Scientist: A tyrosine on a loop of NusG, a bacterial transcription antitermination protein, lies between two helices of our minibinder.

The target is: MEKSWYVVHTYSGYENKVKTNLEKRVETMGMTDKIFRILVPMEEETEVKNGQKKTAMKKVFPGYVLAEMVMTDDSWYVVRNTPGVTGFVGSTAPIKTDSAAS

The starting binder is: GRYYIRLYEYRDGKRYELMAVEVGPPPSEETVRENEKLFDKLDRELEERYRREGLSEEEIYEKYREKFKPLEYYVETLGMSLEEAIEAVLRQ

The predicted pose of the binder on its target:
């Protein structure tokens, strides 16, 4: 299977802990050649309240993290058994790639 | 509506779509903050418990996994609120 991006469902509010735990397990379980990047989608948000400017990072998609990985039984198992992960969105099928040239 | 996660890559000033996956509607920001507090409580109490028992980092990780399985069941199958499910897990 080729390297692709996958959407991983987690509990909203636990995304950063999932990311941290998964990154540790990738190294300890020898998955660095299968699991490459874990992203919690965030954006900067600026709010004006009572004439006061506040800036904070906001999770764009709470309850989801993105994983760049090669899907195998072992890499699936490592992700799925990370505390707080409830599954993959769209099963284990690869998410659409940019192979439209073919 | 319908909600999507879209990921893009920028090359030479042009945008290329890497993925688009349909997802559920987002929870409110208040719900996210409340959940973060609930999970911070869960993690703090479990960590204190297991470190007091002298468990190694790997043993603590396995204990977390053991707690998150029933948590998932309580929330997803039994329909418990997250707060109720976390309290149930902590009583064990």
């Amino acid at each position: 299977m080729e390297k692709s991006w996958y959407v991983v469902h987690t509990y909203s509010g636990y995304e950063n802990k999932v990311k941290t735990n998964l990154e540790k397990r990738v190294e300890t379980m020898g998955m660095t050649d299968k699991i490459f990047r874990i992203l919690v989608p965030m954006e900067e948000e600026t709010e004006v309240k009572n004439g006061q400017k506040k800036t904070a990072m906001k999770k764009v998609f709470p309850g989801y993290v993105l994983a760049e990985m090669v899907m195998t039984d072992d890499s699936w198992y490592v992700v799925r058994n990370t505390p707080g992960v409830t599954g993959f969105v769209g099963s284990t099928a690869p998410i659409k790639t940019d192979s439209a040239a073919s | 509506g319908r909600y999507y996660i879209r990921l893009y890559e920028y090359r030479d000033g042009k945008r290329y779509e890497l993925m688009a996956v349909e997802v559920g509607p987002p929870p409110s920001e208040e719900t996210v903050r409340e959940n973060e507090k609930l999970f911070d409580k869960l993690d703090r109490e479990l960590e204190e418990r297991y470190r007091r028992e002298g468990l190694s980092e790997e043993e603590i990780y396995e204990k977390y996994r053991e707690k998150f399985k029933p948590l998932e069941y309580y929330v997803e199958t039994l329909g418990m609120s997250l707060e109720e499910a976390i309290e149930a897990v902590l009583r064990q």

How do they meet?

Colleague: That tyrosine is the target's Y14. The binder's helices cover its loop and nearby K17 and P83, while the binder's strands lie against the target's W5, V7, F61, Y64 and L66. All structures and binding effects here are computed predictions, not measurements.

Scientist: What happens with the binder swaps E36N and R65Y?

Colleague: The pair is expected to reduce affinity. In the first helix, position 36 loses its salt bridge to target K59. In the second, tyrosine touches target N81 and P83 but lacks arginine's hydrogen bonds to N81. The pose shifts, and the starting design remains the incumbent.

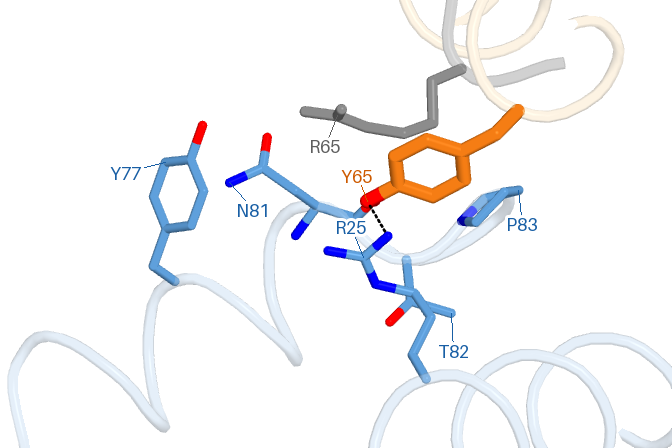
R65Y near target N81 and P83, with the old side chain gray, the new one orange and target residues blue. In every panel, a dashed line is a polar contact in that particular model; only those that persist from model to model count as bonds in the text.

Scientist: And M19L with G24P?

Colleague: This design is expected to enhance affinity and becomes the incumbent. Leucine, on the second strand, keeps methionine's contacts with target W5 and V7, though not L66 and I95. Proline gives up a backbone hydrogen bond to target Y64. It may stiffen its loop, but the contacts don't explain the gain.

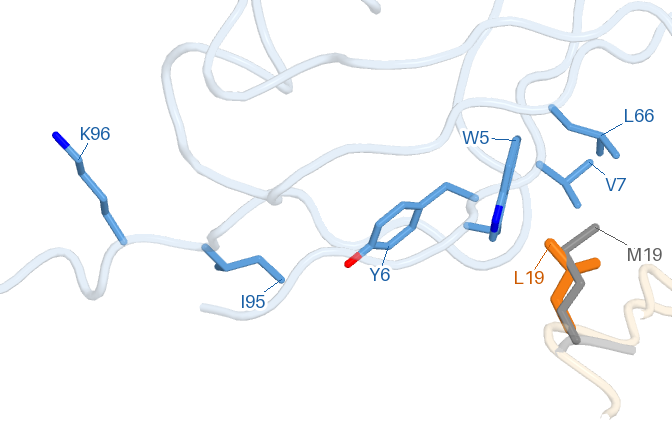
M19L with target W5, V7, L66 and I95.

Scientist: What about G1Q and P70A?

Colleague: Together they are expected to enhance affinity, so both carry forward. Neither position steadily touches the target, before or after, and some contacts elsewhere disappear. Removing proline may help the second helix, though that is only an inference.

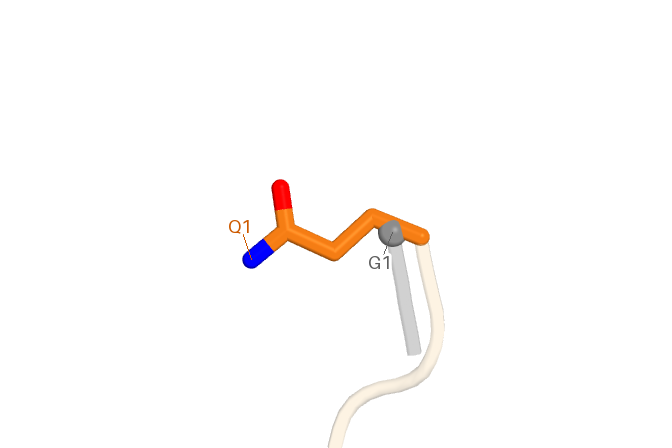
G1Q, with no target residue close enough to draw.

Scientist: How do E36A and Y64I fare?

Colleague: They are expected to enhance affinity, giving a new incumbent. Alanine stays against target G13 without the K59 bridge, and isoleucine loses tyrosine's faint contact with target Y14 and P83. The pose shifts, and binder E47 replaces D40 as a partner for target K17. Neither swap can take sole credit.

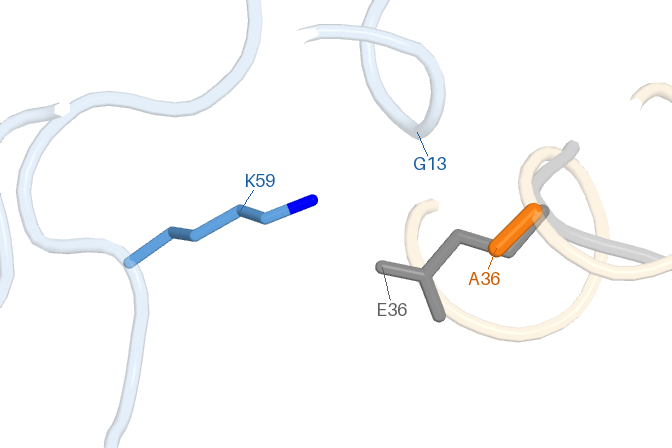
E36A beside target G13 and K59.

Scientist: Suppose the design takes A36E and D43E?

Colleague: Affinity is expected to stay about the same, and the incumbent stands. The bridge to target K59 returns, while binder E47 loses its bridge to target K17. At 43, in the first helix, glutamate preserves aspartate's hydrogen bond to target Y14 and bridge to K17, so either acid seems to fit.

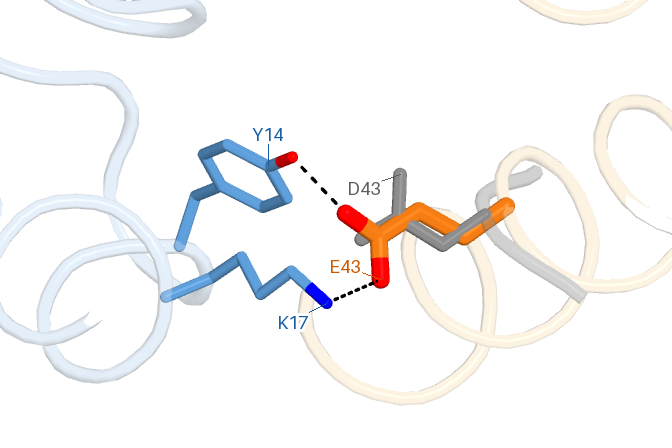
D43E with target Y14 and K17.

Scientist: E29Y with L82F?

Colleague: That combination is expected to reduce affinity. Uncharged tyrosine drops the first helix's salt bridge to target K58. Phenylalanine brings the third helix into contact with target Y11, apparently without compensating.

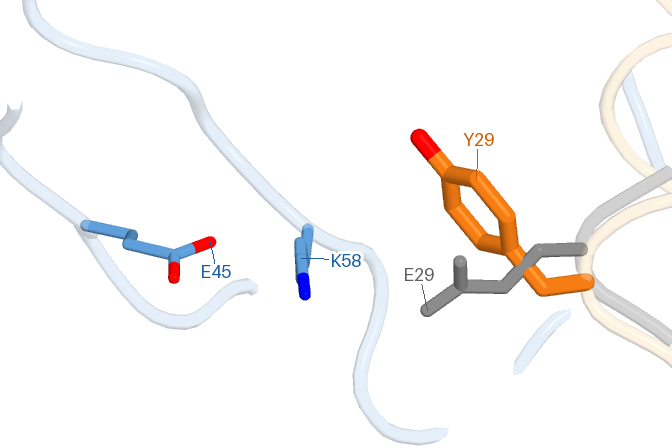
E29Y near target E45 and K58.

Scientist: What do I5Y and F68V do?

Colleague: They are expected to reduce affinity sharply. On the first strand, I5 nestles among target F61, Y64 and L66, whereas tyrosine reaches V60 and F61. In the second helix, F68 covers target Y14, P83 and G84, and the smaller valine misses G84. Both hydrophobic patches probably fit less well.

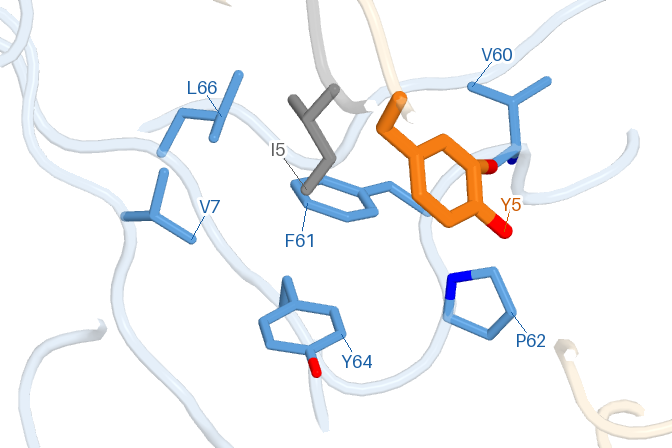
I5Y among target V60, F61, Y64 and L66.

Scientist: How about L7F and D43I?

Colleague: This design is expected to reduce affinity. The first-strand residue trades target W5 and L66 for V7 and I95, and in the shifted pose binder L18 and L19 also leave W5. Isoleucine still touches target Y14, but can neither hydrogen-bond to it nor pair with K17.

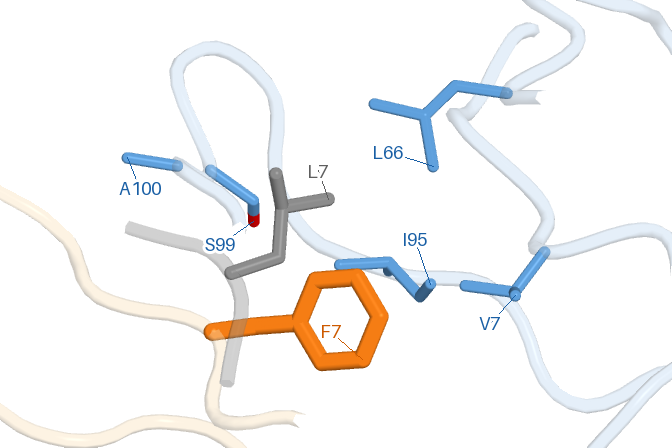
L7F near target V7, L66 and I95, with the old binder laid onto the new pose.

Scientist: And D43T with E62S?

Colleague: These swaps, too, are expected to reduce affinity. Threonine rests against target Y14 without aspartate's hydrogen bond or K17 bridge. E62, in the second helix, only grazes target R25, so the lost acid at 43 is the likelier cause.

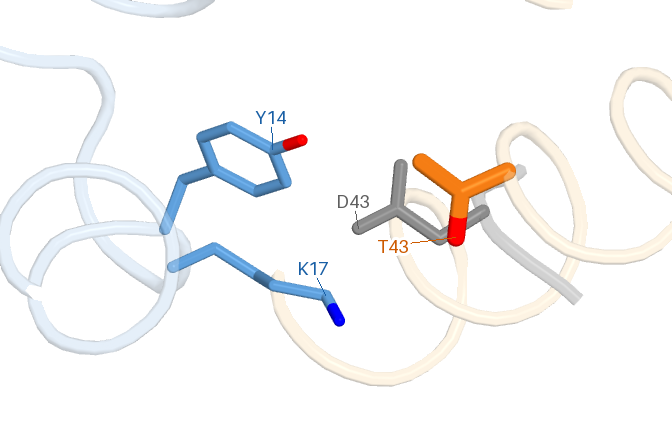
D43T beside target Y14 and K17.

Scientist: What comes of I5N and F68H?

Colleague: They are expected to reduce affinity greatly. Polar asparagine loses isoleucine's whole hydrophobic patch. Histidine hydrogen-bonds to target Y14 and keeps P83, but misses G84. The pose shifts, pulling binder L7 and L19 off target W5.

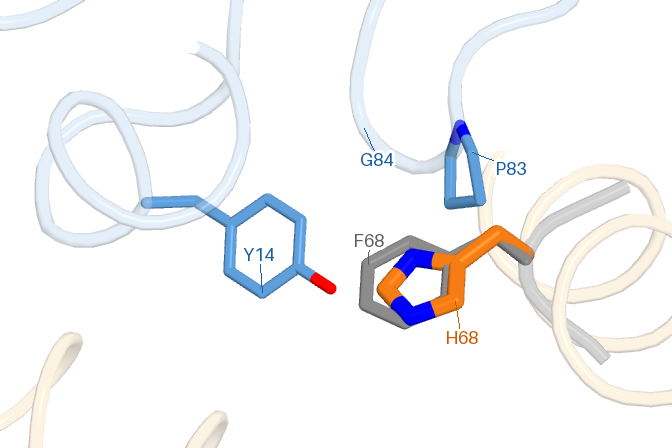
F68H with target Y14, P83 and G84.

Scientist: L18I and E83D?

Colleague: Affinity is expected to be essentially unchanged, so neither is kept. Isoleucine on the second strand meets target W5 as leucine does, and neither acid at 83, in the third helix, steadily contacts the target.

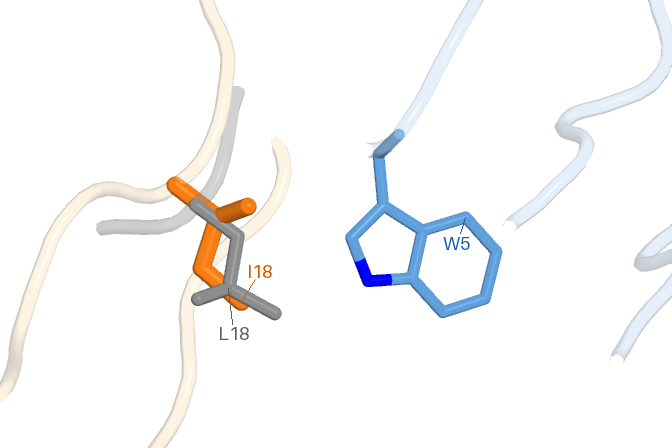
L18I beside target W5.

Scientist: What if I5W comes with L7I?

Colleague: That is expected to reduce affinity. Tryptophan retains target F61 but loses Y64 and L66, while isoleucine at 7 leaves W5 and L66. Both remain hydrophobic, which suggests that shape matters on this strand as well.

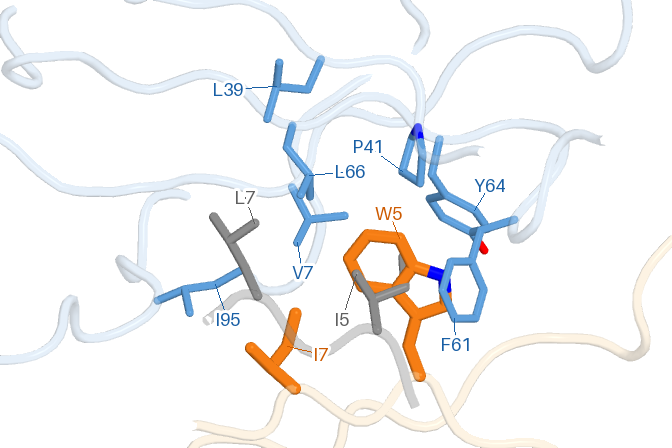
I5W and L7I near target F61, Y64 and L66.

Scientist: And L7F paired with E29D?

Colleague: The design is expected to reduce affinity. Phenylalanine keeps target L66 and adds V7, but leaves W5, as do binder L18 and L19. Aspartate retains glutamate's charge yet loses the bridge to target K58, probably because it is too short.

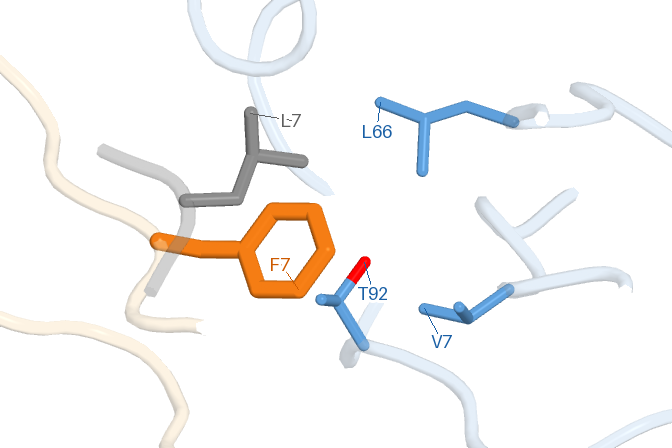
L7F near target V7 and L66, with the old binder laid onto the new pose.

Scientist: What about F39W and E47W in the first helix?

Colleague: Together they are expected to reduce affinity. Tryptophan at 39 keeps phenylalanine's contacts with target Y11 and Y14, adding G13 and a hydrogen bond to the S12 backbone, which binder N35 loses. Positions 43 and 47 both lose their bridges to target K17, though binder D40 gains one. The extra bulk may displace useful neighbours.

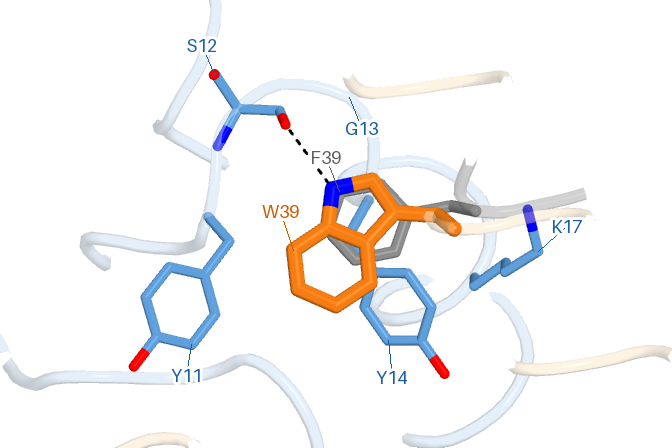
F39W with target Y11, S12, G13 and Y14.

Scientist: L7F with D43A?

Colleague: This pair is expected to reduce affinity substantially. Phenylalanine reaches target V7, L66, I95 and S99, but the pose shifts and the strands again leave W5. Alanine loses aspartate's hold on target Y14 and merely brushes K17.

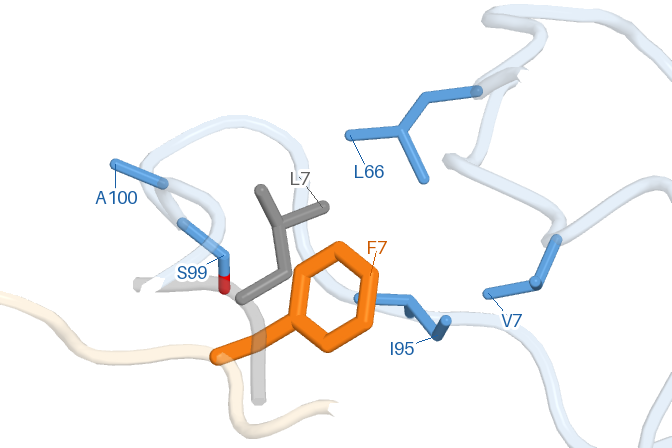
L7F near target V7, L66, I95 and S99, with the old binder laid onto the new pose.

Scientist: How does the design do with F39K and D43K?

Colleague: They are expected to reduce affinity severely, and the complex cannot be placed reliably, so the new contacts are unknown. Lysines replace the ring against target Y11 and Y14 and the acid paired with K17. Repulsion from K17 is plausible.

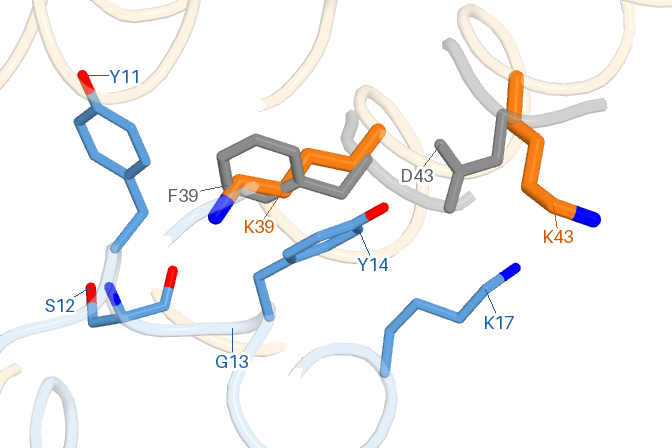
F39K and D43K near target Y11, Y14 and K17, with the variant laid onto the earlier design's pose.

Scientist: And F68E with L71I?

Colleague: These are expected to reduce affinity by a large margin. Glutamate hydrogen-bonds to target Y14 and touches P83 but loses G84, and binder E58 and Y61 disengage from target R25. Position 71 skims target Y11 either way, so losing the ring is the likelier cause.

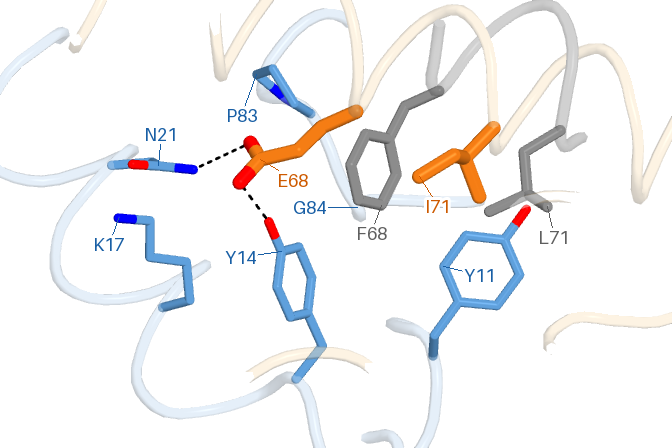
F68E and L71I near target Y11, Y14, P83 and G84.

Scientist: Which design comes out best?

Colleague: The incumbent, with G1Q, M19L, G24P, E36A, Y64I and P70A. It is expected to enhance affinity greatly over the start, and its interface is confidently predicted.

Its sequence is: QRYYIRLYEYRDGKRYELLAVEVPPPPSEETVRENAKLFDKLDRELEERYRREGLSEEEIYEKIREKFKALEYYVETLGMSLEEAIEAVLRQ

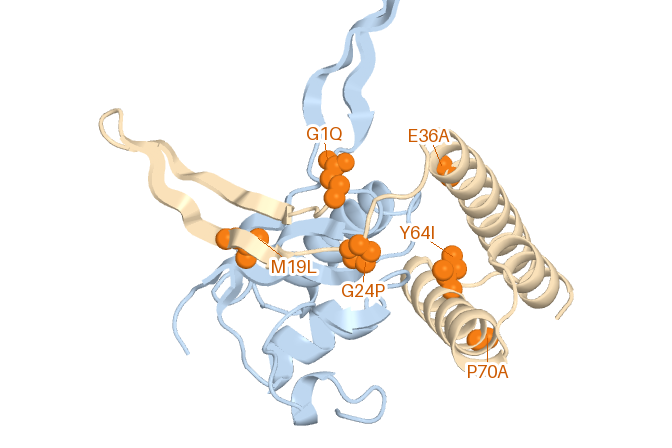
The final complex, with the target pale blue, the binder pale orange and side chains that differ from the start as orange spheres.

Scientist: So what does this target want from a binder?

Colleague: The predictions favor aliphatic strand residues: I5 against target F61, Y64 and L66, and L7, L19 and leucine or isoleucine at 18 around target W5. In the helices they favor phenylalanines at 39 and 68 flanking target Y14, an acid at 43 linking Y14 and K17, and glutamate at 29 reaching target K58. The best design also pairs binder E47, E58 and E72 with target K17, R25 and R80, and hydrogen-bonds binder N35 to target S12.

They disfavor aromatics at 5 or 7, asparagine at 5, smaller or polar residues at 68, lysine at 39, and anything tried at 43 that isn't an acid. Since the swaps come in pairs, these preferences are inferences, firmest where several designs agree.